Student: What is the target, and where is the site?

Tutor: It is a host attachment protein from Lysobacter, possibly a single domain. The site is a glutamate-rich helical face beside a strand.

Student: The target sequence is MKTWILVADEAHARLFESERLDGELSEVADFVHPEAHHADRGHRDRLPRAHQSVGSARHGIEPRTSTEEKVTREFAAELSEFLNEARVAHRYDHLVLMAAPAFLGSVRSELDPQVARMVTHALDKQITDASVDRIRDELRHLH

The starting antibody Fv is VH: QVQLKESGPGLVAPSQSLSITCTVSGFSFLLTKIHWVRQPPGKGLEWLGVISFLGDTEYNSALMSRLSINRDNSKSQVFLKLNSLQTDDTAIYYCARKMVRRPHYLKYWGQGTLVTVSA VL: DIQMTQSPASLSASVGETVTITCRASENIGRILAWYQHKQGKSPQLLVYNADTLEEGVPSRFSGSGSGTQFSLKINSLQPEDFGSYYCQHGSTPPWTFGGGTKLEIK

Predicted starting complex, target first:
């Protein structure tokens, strides 16, 4: 029984494979979404990070433009298409999703119904840059 | 923006092999299929094949014994190789990519590269 | 393999005329058909997908229709930039195939 673990946000997705959730993780893929990383060419004057990390529990600065929203939706759609192709190819039996809250919603809304049925857990975790050990720790709590 | 660019050998002798590189930028190359299409001089478009992110391929039935498609994800590149060249393999070669959410239709095309097979 | 039969092979028309190009599939492909414009020296450009849906940016004088095995592309009020070649393509099961093309020339 193979489980795939997708750890993602609007700019980056990492994909892992495991036979058991408490076992070893093998990295299958590392996706970088160039448009999301370079959406704002003038990024040096981006909003202060301190206000976003301390004062706002709901959100930082939302993407305002329809272009940024479209790019994010396209990334979620491409991930969904990839997961469905992999399902047809019998590459996994179960799927765990770990994504930043808003992006998790986008990915789930784009999933083919048959892929959605294979999702055993969906977690609001912004840990795309986390170590494999941290990701494994999160998986252990799913028991 | 999605961009594709083909780079090929230009002139090749019969019985040799051609190799064409498609370089992709501006979108998540790793999540998409890349198609190959050619057009011989004075003739129509001919679909050659496709490669998925996972490396799965489908080929034009008439060419499958001579054709291979491979990819290098670290360089965002896809390679077309055609062996045992004949003069009727002279064509403009294109790489192309599907529409988002519409996998049956080719929206993004490279500019094409001419390969001439002659002695 | 699915064969795509396109007609006519060539067509002469004047600016302002309306033209129709047809495409027949050798078996039922539902609505999984595209139309492309291909001008010499340029890459193919998607005009219509899903038989009747215009791609973004394509002028409304273009229209597609059909389903099953019979399909048409209609160009109303032909403009100078519309001259070139047109291809239908099925995207059903591999191998994908294109029609033989229609060369649209100015009269």
């Amino acid at each position: 029984m193979k489980t795939w673990i997708l750890v993602a946000d609007e700019a980056h997705a990492r994909l892992f494979e495991s036979e058991r959730l408490d076992g070893e993780l093998s990295e299958v893929a590392d996706f970088v979404h160039p448009e999301a990383h370079h959406a704002d060419r003038g990024h040096r004057d981006r909003l202060p990070r301190a206000h976003q990390s301390v004062g706002s529990a709901r959100h930082g600065i939302e993407p305002r433009t329809s272009t940024e929203e479209k790019v994010t939706r396209e990334f979620a759609a491409e991930l969904s298409e990839f997961l469905n192709e992999a399902r047809v190819a019998h590459r996994y039996d179960h799927l765990v999703l770990m994504a930043a809250p808003a992006f998790l919603g986008s990915v789930r809304s784009e999933l083919d119904p048959q892929v959605a049925r294979m999702v055993t857990h969906a977690l609001d975790k912004q840990i795309t840059d986390a170590s494999v050990d941290r990701i494994r720790d999160e998986l252990r709590h799913l028991h | 923006q999605v961009q594709l660019k083909e780079s090929g050998p230009g002139l090749v002798a019969p019985s040799q092999s051609l190799s064409i590189t498609c370089t992709v930028s501006g979108f998540s190359f790793l999540l998409t299929k890349i198609h190959w299409v050619r057009q011989p001089p004075g003739k129509g478009l001919e679909w050659l094949g496709v490669i998925s992110f996972l490396g799965d391929t489908e080929y034009n039935s008439a060419l499958m014994s001579r054709l291979s498609i491979n990819r290098d994800n670290s360089k965002s590149q896809v390679f077309l190789k055609l062996n045992s060249l004949q003069t009727d393999d002279t064509a403009i070669y294109y790489c192309a990519r599907k529409m988002v959410r519409r996998p049956h239709y080719l929206k993004y095309w490279g500019q094409g590269t001419l390969v001439t097979v002659s002695a | 393999d699915i064969q795509m039969t396109q007609s006519p092979a060539s067509l002469s028309a004047s600016v302002g005329e309306t033209v129709t190009i047809t495409c027949r599939a050798s078996e039922n492909i539902g609505r999984i058909l595209a139309w492309y414009q291909h001008k010499q020296g340029k890459s193919p450009q998607l005009l219509v997908y899903n038989a009747d849906t215009l791609e973004e940016g394509v002028p409304s004088r273009f229209s597609g229709s059909g389903s099953g095995t019979q399909f048409s592309l209609k160009i109303n009020s032909l403009q100078p930039e519309d001259f070139g070649s047109y291809y239908c393509q099925h995207g059903s099961t591999p191998p994908w195939t294109f029609g033989g093309g229609t060369k649209l020339e100015i009269k």

Tutor: Numbering runs sequentially along each chain. All structures and binding outcomes here are predictions from modeled interfaces, not measurements.

Student: The first trial is heavy Arg102His, in CDR-H3, where the arginine grazes target Glu81. What happens?

Tutor: The variant is a far better predicted binder and becomes the running best. His102 holds no steady contact, but heavy Lys33 gains a salt bridge to target Glu81, so the benefit may be indirect.

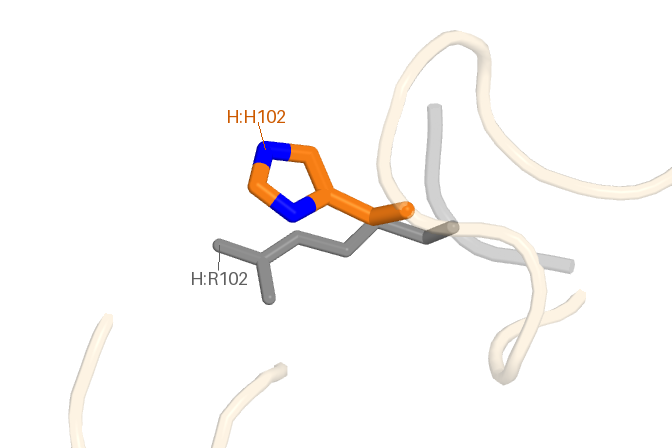
Heavy Arg102His, old side chain gray and new orange, with no target residue (blue in other close-ups) near enough to draw. The close-ups each come from a single predicted structure, whose polar contacts are dashed; the text goes by what most predictions agree on, which may be fewer bonds.

Student: Next is heavy Leu31His/Lys33Asn/Val100Glu. Leu31 nestles among target Phe31, Phe75, Glu78, Leu79 and Phe82. Lys33 pairs with target Glu81 and Glu85, while Val100 meets target Glu74 and Glu78.

Tutor: That is computed to be strongly unfavorable, with no reliable placement of the binder. Putting a polar ring in a greasy patch, removing a positive charge and adding an acid among glutamates could each hurt.

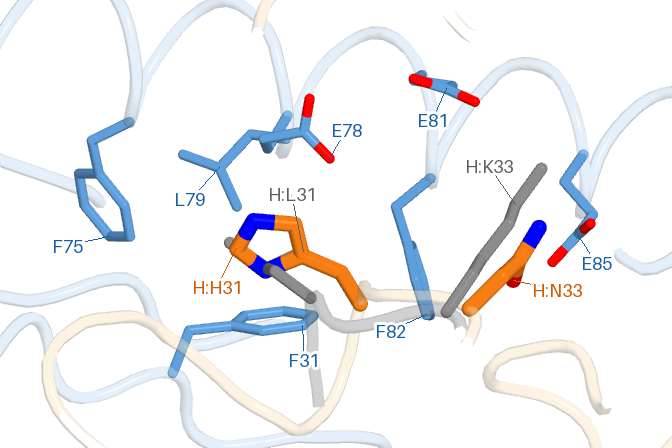
Heavy Leu31His/Lys33Asn laid onto the earlier pose, near target Phe31, Glu81, Phe82 and Glu85.

Student: And heavy Ser28Thr/Thr32His/Phe53Ala? Ser28 skims the target strand, Thr32 has no steady partner, and Phe53 covers target Glu81, Phe82 and Glu85.

Tutor: This gives a better predicted binder, and all three mutations carry forward. Thr28 rests on target Phe31 and hydrogen-bonds to target Val32's backbone. His32 hydrogen-bonds to target Glu78, and Ala53 still touches target Phe82. The new bonds plausibly help, though no mutation is isolated.

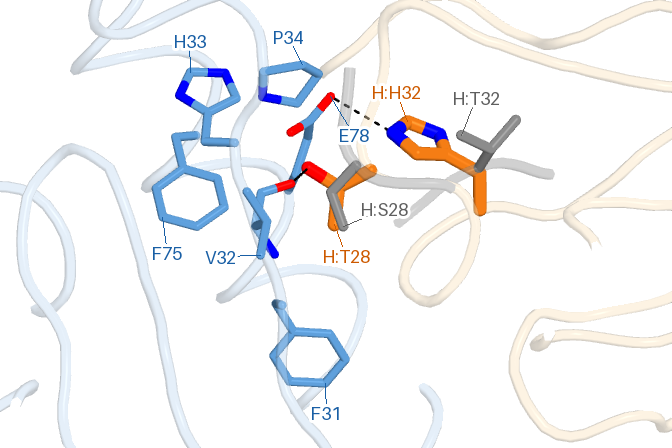
Heavy Ser28Thr/Thr32His beside target Phe31, Val32 and Glu78.

Student: What about heavy Leu30Lys/Ser52Gly with light Glu55Leu? Leu30 leans on target Phe31, Ser52 brushes target Glu85, and light Glu55 has no lasting contact.

Tutor: The set is computed to be favorable and becomes the running best. Lys30 keeps the contact with target Phe31 and hydrogen-bonds to target Asp30's backbone. Gly52 still brushes the target and light Leu55 stays clear. Which mutation matters is unresolved.

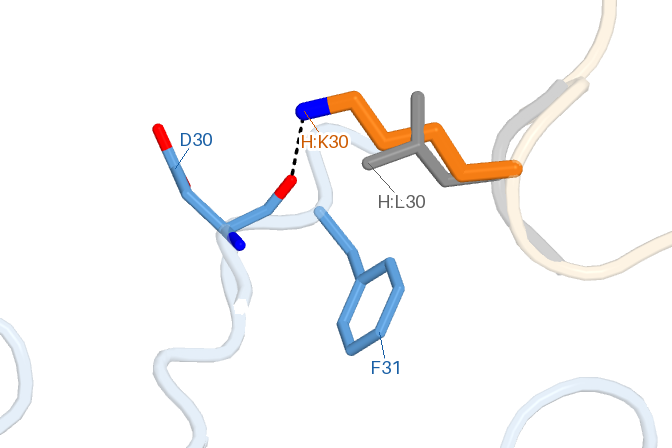
Heavy Leu30Lys beside target Asp30 and Phe31.

Student: Now heavy Leu54Ile/Arg97Asn/Arg101Tyr. Leu54, in CDR-H2, lies against target Phe82, Glu85, Ala86 and Arg91. Arg97 grazes target Glu78. Arg101 touches target Arg73, Ala77 and Glu81 and forms a salt bridge with target Glu110.

Tutor: A far poorer predicted binder results, without a trustworthy pose. Losing two arginines against an acidic face may be costly, as may reshaping the leucine.

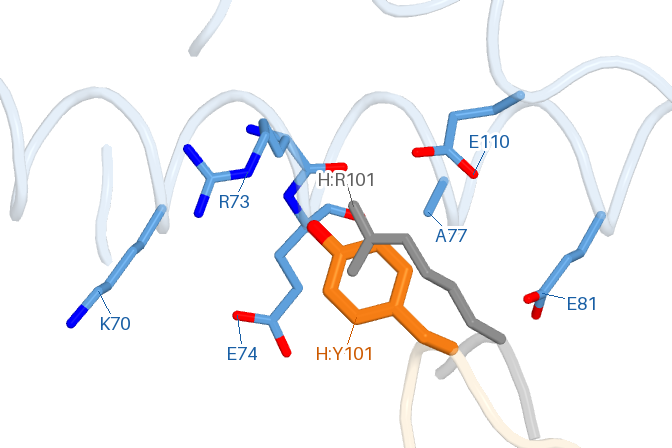
Heavy Arg101Tyr laid onto the earlier pose, near target Arg73, Ala77, Glu81 and Glu110.

Student: What does heavy Leu54Tyr do alone, from those same leucine contacts?

Tutor: It is computed to be highly unfavorable. Tyrosine still reaches target Phe82, Ala86 and Arg91, but heavy positions 53 and 54 both lose backbone hydrogen bonds to target Glu85. The ring probably shifts the loop.

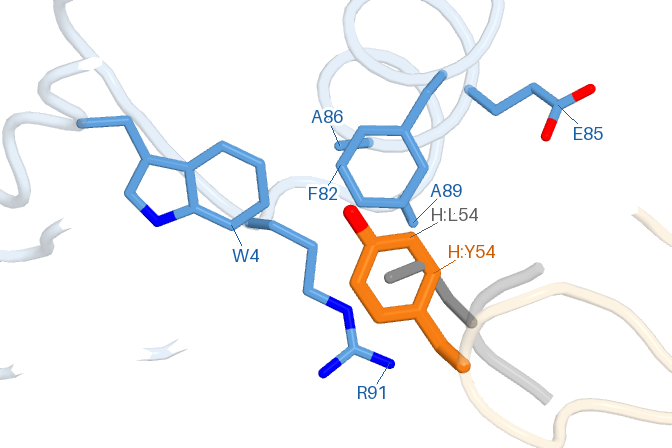
Heavy Leu54Tyr among target Phe82, Glu85, Ala86 and Arg91.

Student: Then heavy Thr28Met/Gly52Arg/Arg101His? Thr28 holds the target strand, Gly52 skims target Glu85, and Arg101 pairs with target Glu110.

Tutor: This is a much poorer predicted binder. Met28 touches more residues but loses the strand hydrogen bond. Arg52 presses on target Glu85, and His101 has only a hydrogen bond to target Glu110. Extra packing apparently fails to replace the polar links.

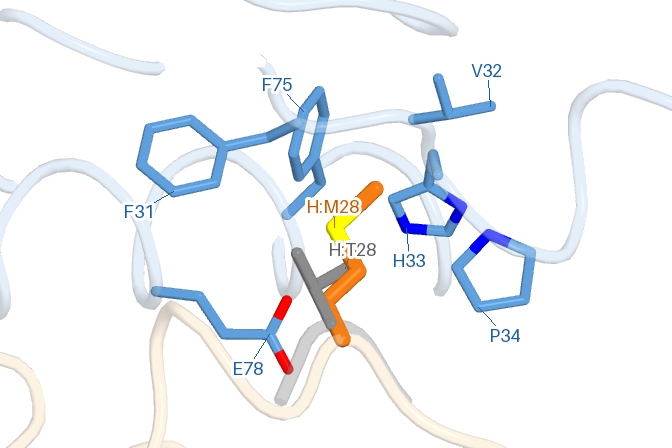
Heavy Thr28Met near target Val32, His33, Pro34 and Phe75.

Student: How does heavy Thr28Ser/Lys30Ala/Pro103Lys fare? Thr28 and Lys30 each touch target Phe31 and bond to the strand backbone, while Pro103 has no steady contact.

Tutor: It is computed to be unfavorable. Ser28 keeps its bond but leaves target Phe31, Ala30 does the reverse, and Lys103 finds no partner. Threonine's methyl may matter, or proline may shape CDR-H3.

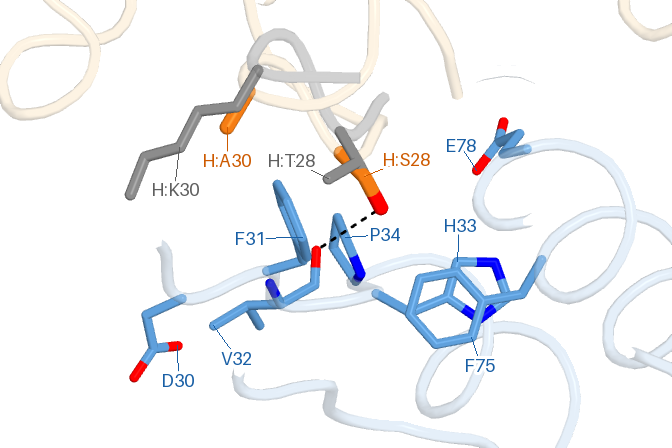
Heavy Thr28Ser/Lys30Ala beside target Asp30, Phe31 and Val32.

Student: And heavy Lys30Ala/Asp56Ala with light Ser92Tyr? Lys30 bonds to target Asp30, Asp56 grazes target Ala89, and light Ser92 is off the interface.

Tutor: Predicted binding is about unchanged, so the running best stays. Ala30 still touches target Phe31, while Ala56 and light Tyr92 make no steady contact. The lysine's bond looks dispensable, which points to the previous trial's other mutations.

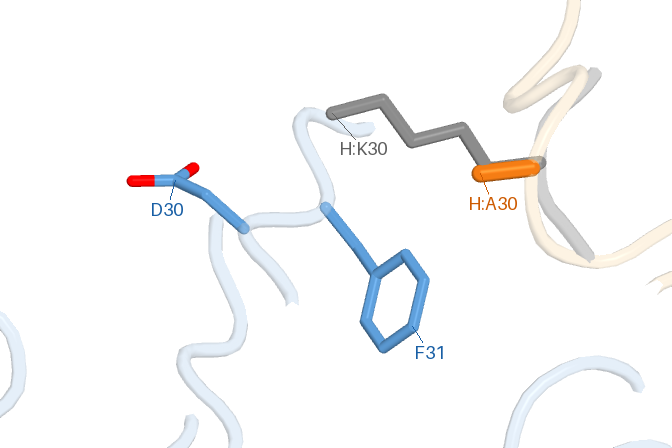
Heavy Lys30Ala next to target Asp30 and Phe31.

Student: Next comes heavy Thr28Val/Leu31Met/Leu54Val. Thr28 bonds to target Val32, and the two leucines share target Phe82.

Tutor: The computed effect is very unfavorable. Val28 has no hydroxyl for that bond, and Val54 retains only target Ala86. Met31 keeps the leucine's partners and adds target Phe75, so the valines seem likelier causes.

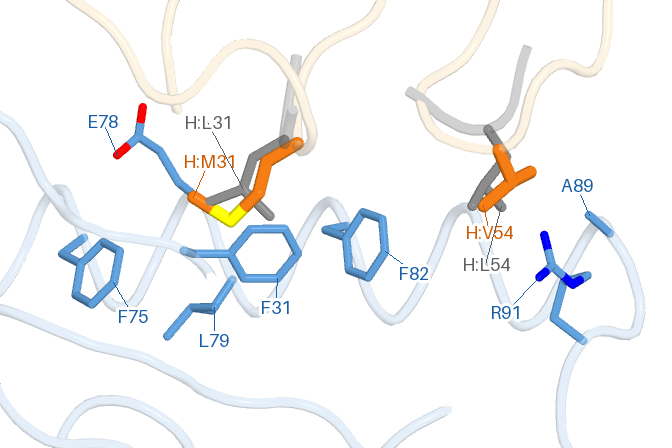
Heavy Leu31Met/Leu54Val near target Phe31, Leu79, Phe82 and Arg91.

Student: What of light Ser92Tyr alone, in CDR-L3, where serine has no target partner?

Tutor: It is an essentially equivalent predicted binder and is not kept. Tyrosine finds no partner either, which probably explains the indifference.

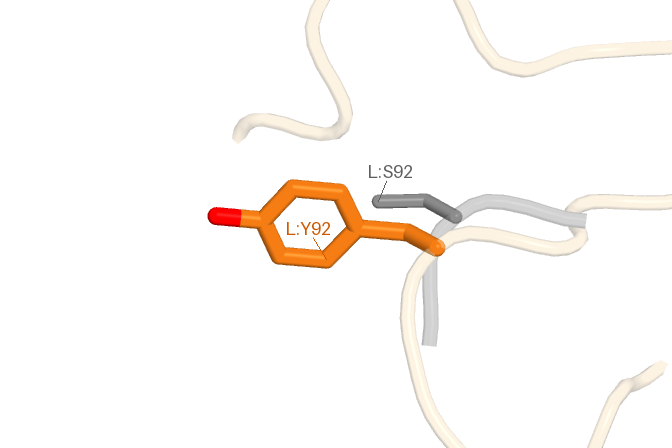
Light Ser92Tyr, with no target residue close enough to draw.

Student: And heavy Gly26Met/Thr28Ser/Lys33Arg? Gly26 skims target Pro34, Thr28 holds the strand, and Lys33 lies against target Glu85.

Tutor: That makes a far poorer predicted binder. Met26 has no steady contact, Ser28 bonds to target Glu78 instead of the strand, and Arg33 forms a salt bridge with target Glu85. CDR-H1 may have rearranged at a cost the bridge cannot repay.

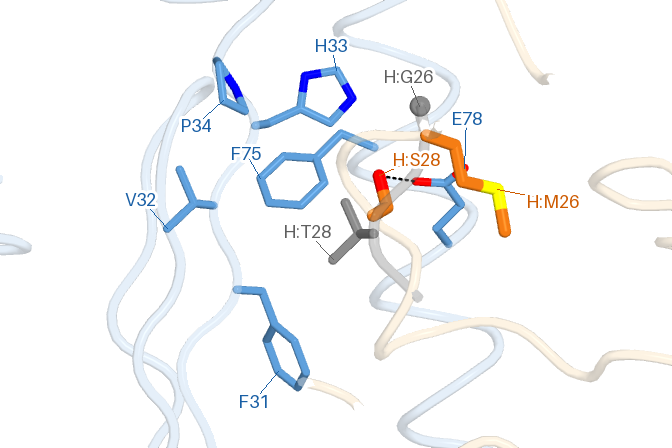
Heavy Gly26Met/Thr28Ser near target Val32, Pro34 and Glu78.

Student: What about heavy Thr28Asn/Lys30Gln/His32Ser? The first two positions grip the strand, and His32 bonds to target Glu78.

Tutor: Those are computed to be unfavorable. Gln30 preserves the lysine's contacts, but Asn28 only skims the strand and Ser32 loses target Glu78. These losses probably outweigh heavy Arg97's new salt bridge to that glutamate.

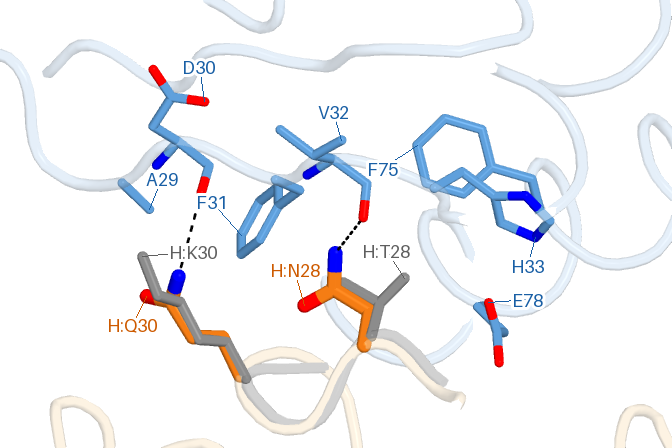
Heavy Thr28Asn/Lys30Gln beside target Asp30, Phe31 and Val32.

Student: And heavy Leu54Phe/Lys98Arg/Val100Thr? Leu54 bonds through its backbone to target Glu85, Lys98 pairs with target Glu81, and Val100 touches target Glu78.

Tutor: The result is a poorer predicted binder. Phe54 reaches target Trp4 and Thr100 hydrogen-bonds to target Glu74. However, the backbone bond and Lys98's salt bridge both vanish, and either loss could be responsible.

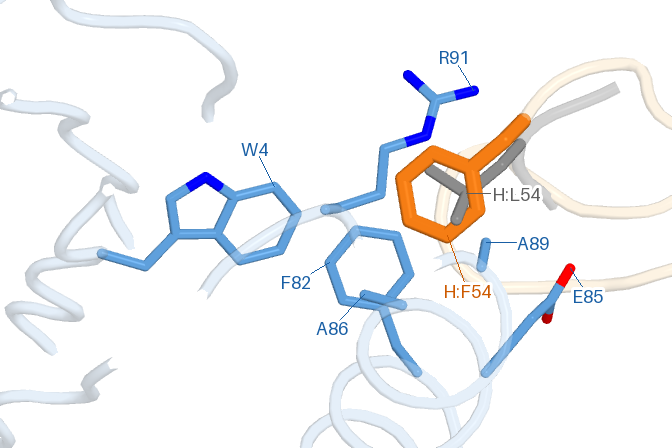
Heavy Leu54Phe among target Trp4, Phe82, Glu85 and Arg91.

Student: Which design is best overall?

Tutor: The fourth trial's, a far better predicted binder than the start, with a confidently modeled interface. It carries heavy Ser28Thr/Leu30Lys/Thr32His/Ser52Gly/Phe53Ala/Arg102His and light Glu55Leu.

Its sequence is VH: QVQLKESGPGLVAPSQSLSITCTVSGFTFKLHKIHWVRQPPGKGLEWLGVIGALGDTEYNSALMSRLSINRDNSKSQVFLKLNSLQTDDTAIYYCARKMVRHPHYLKYWGQGTLVTVSA VL: DIQMTQSPASLSASVGETVTITCRASENIGRILAWYQHKQGKSPQLLVYNADTLLEGVPSRFSGSGSGTQFSLKINSLQPEDFGSYYCQHGSTPPWTFGGGTKLEIK

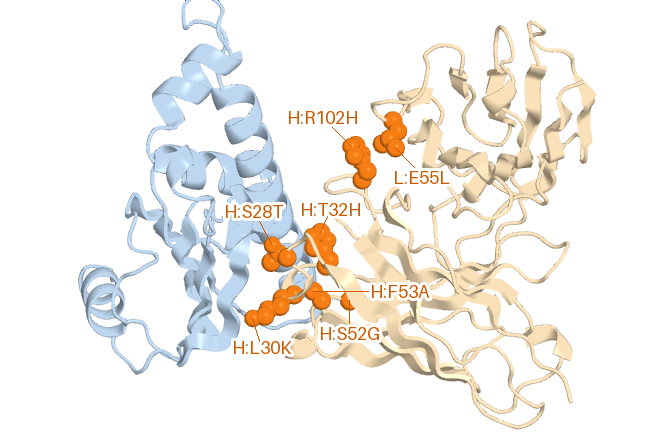
The final complex, target pale blue and binder pale orange, with side chains that differ from the start as orange spheres.

Student: So what does this target want?

Tutor: The predictions favor an interface carried by the heavy chain, with leucines at heavy 31 and 54 covering the hydrophobic patch around target Phe82, and alanine sufficing at heavy 53. Heavy Thr28 offers the strand both a hydroxyl and a methyl, and heavy His32 bonds to target Glu78. Heavy Lys33, Lys98 and Arg101 supply positive charge for target Glu85, Glu81 and Glu110. Heavy 30 and light 92 appear tolerant.

They disfavor tyrosine at heavy 54 most clearly. With less certainty, since those mutations come in groups, they also disfavor other replacements for that leucine, replacing heavy Thr28, and removing positive charges that face the glutamates.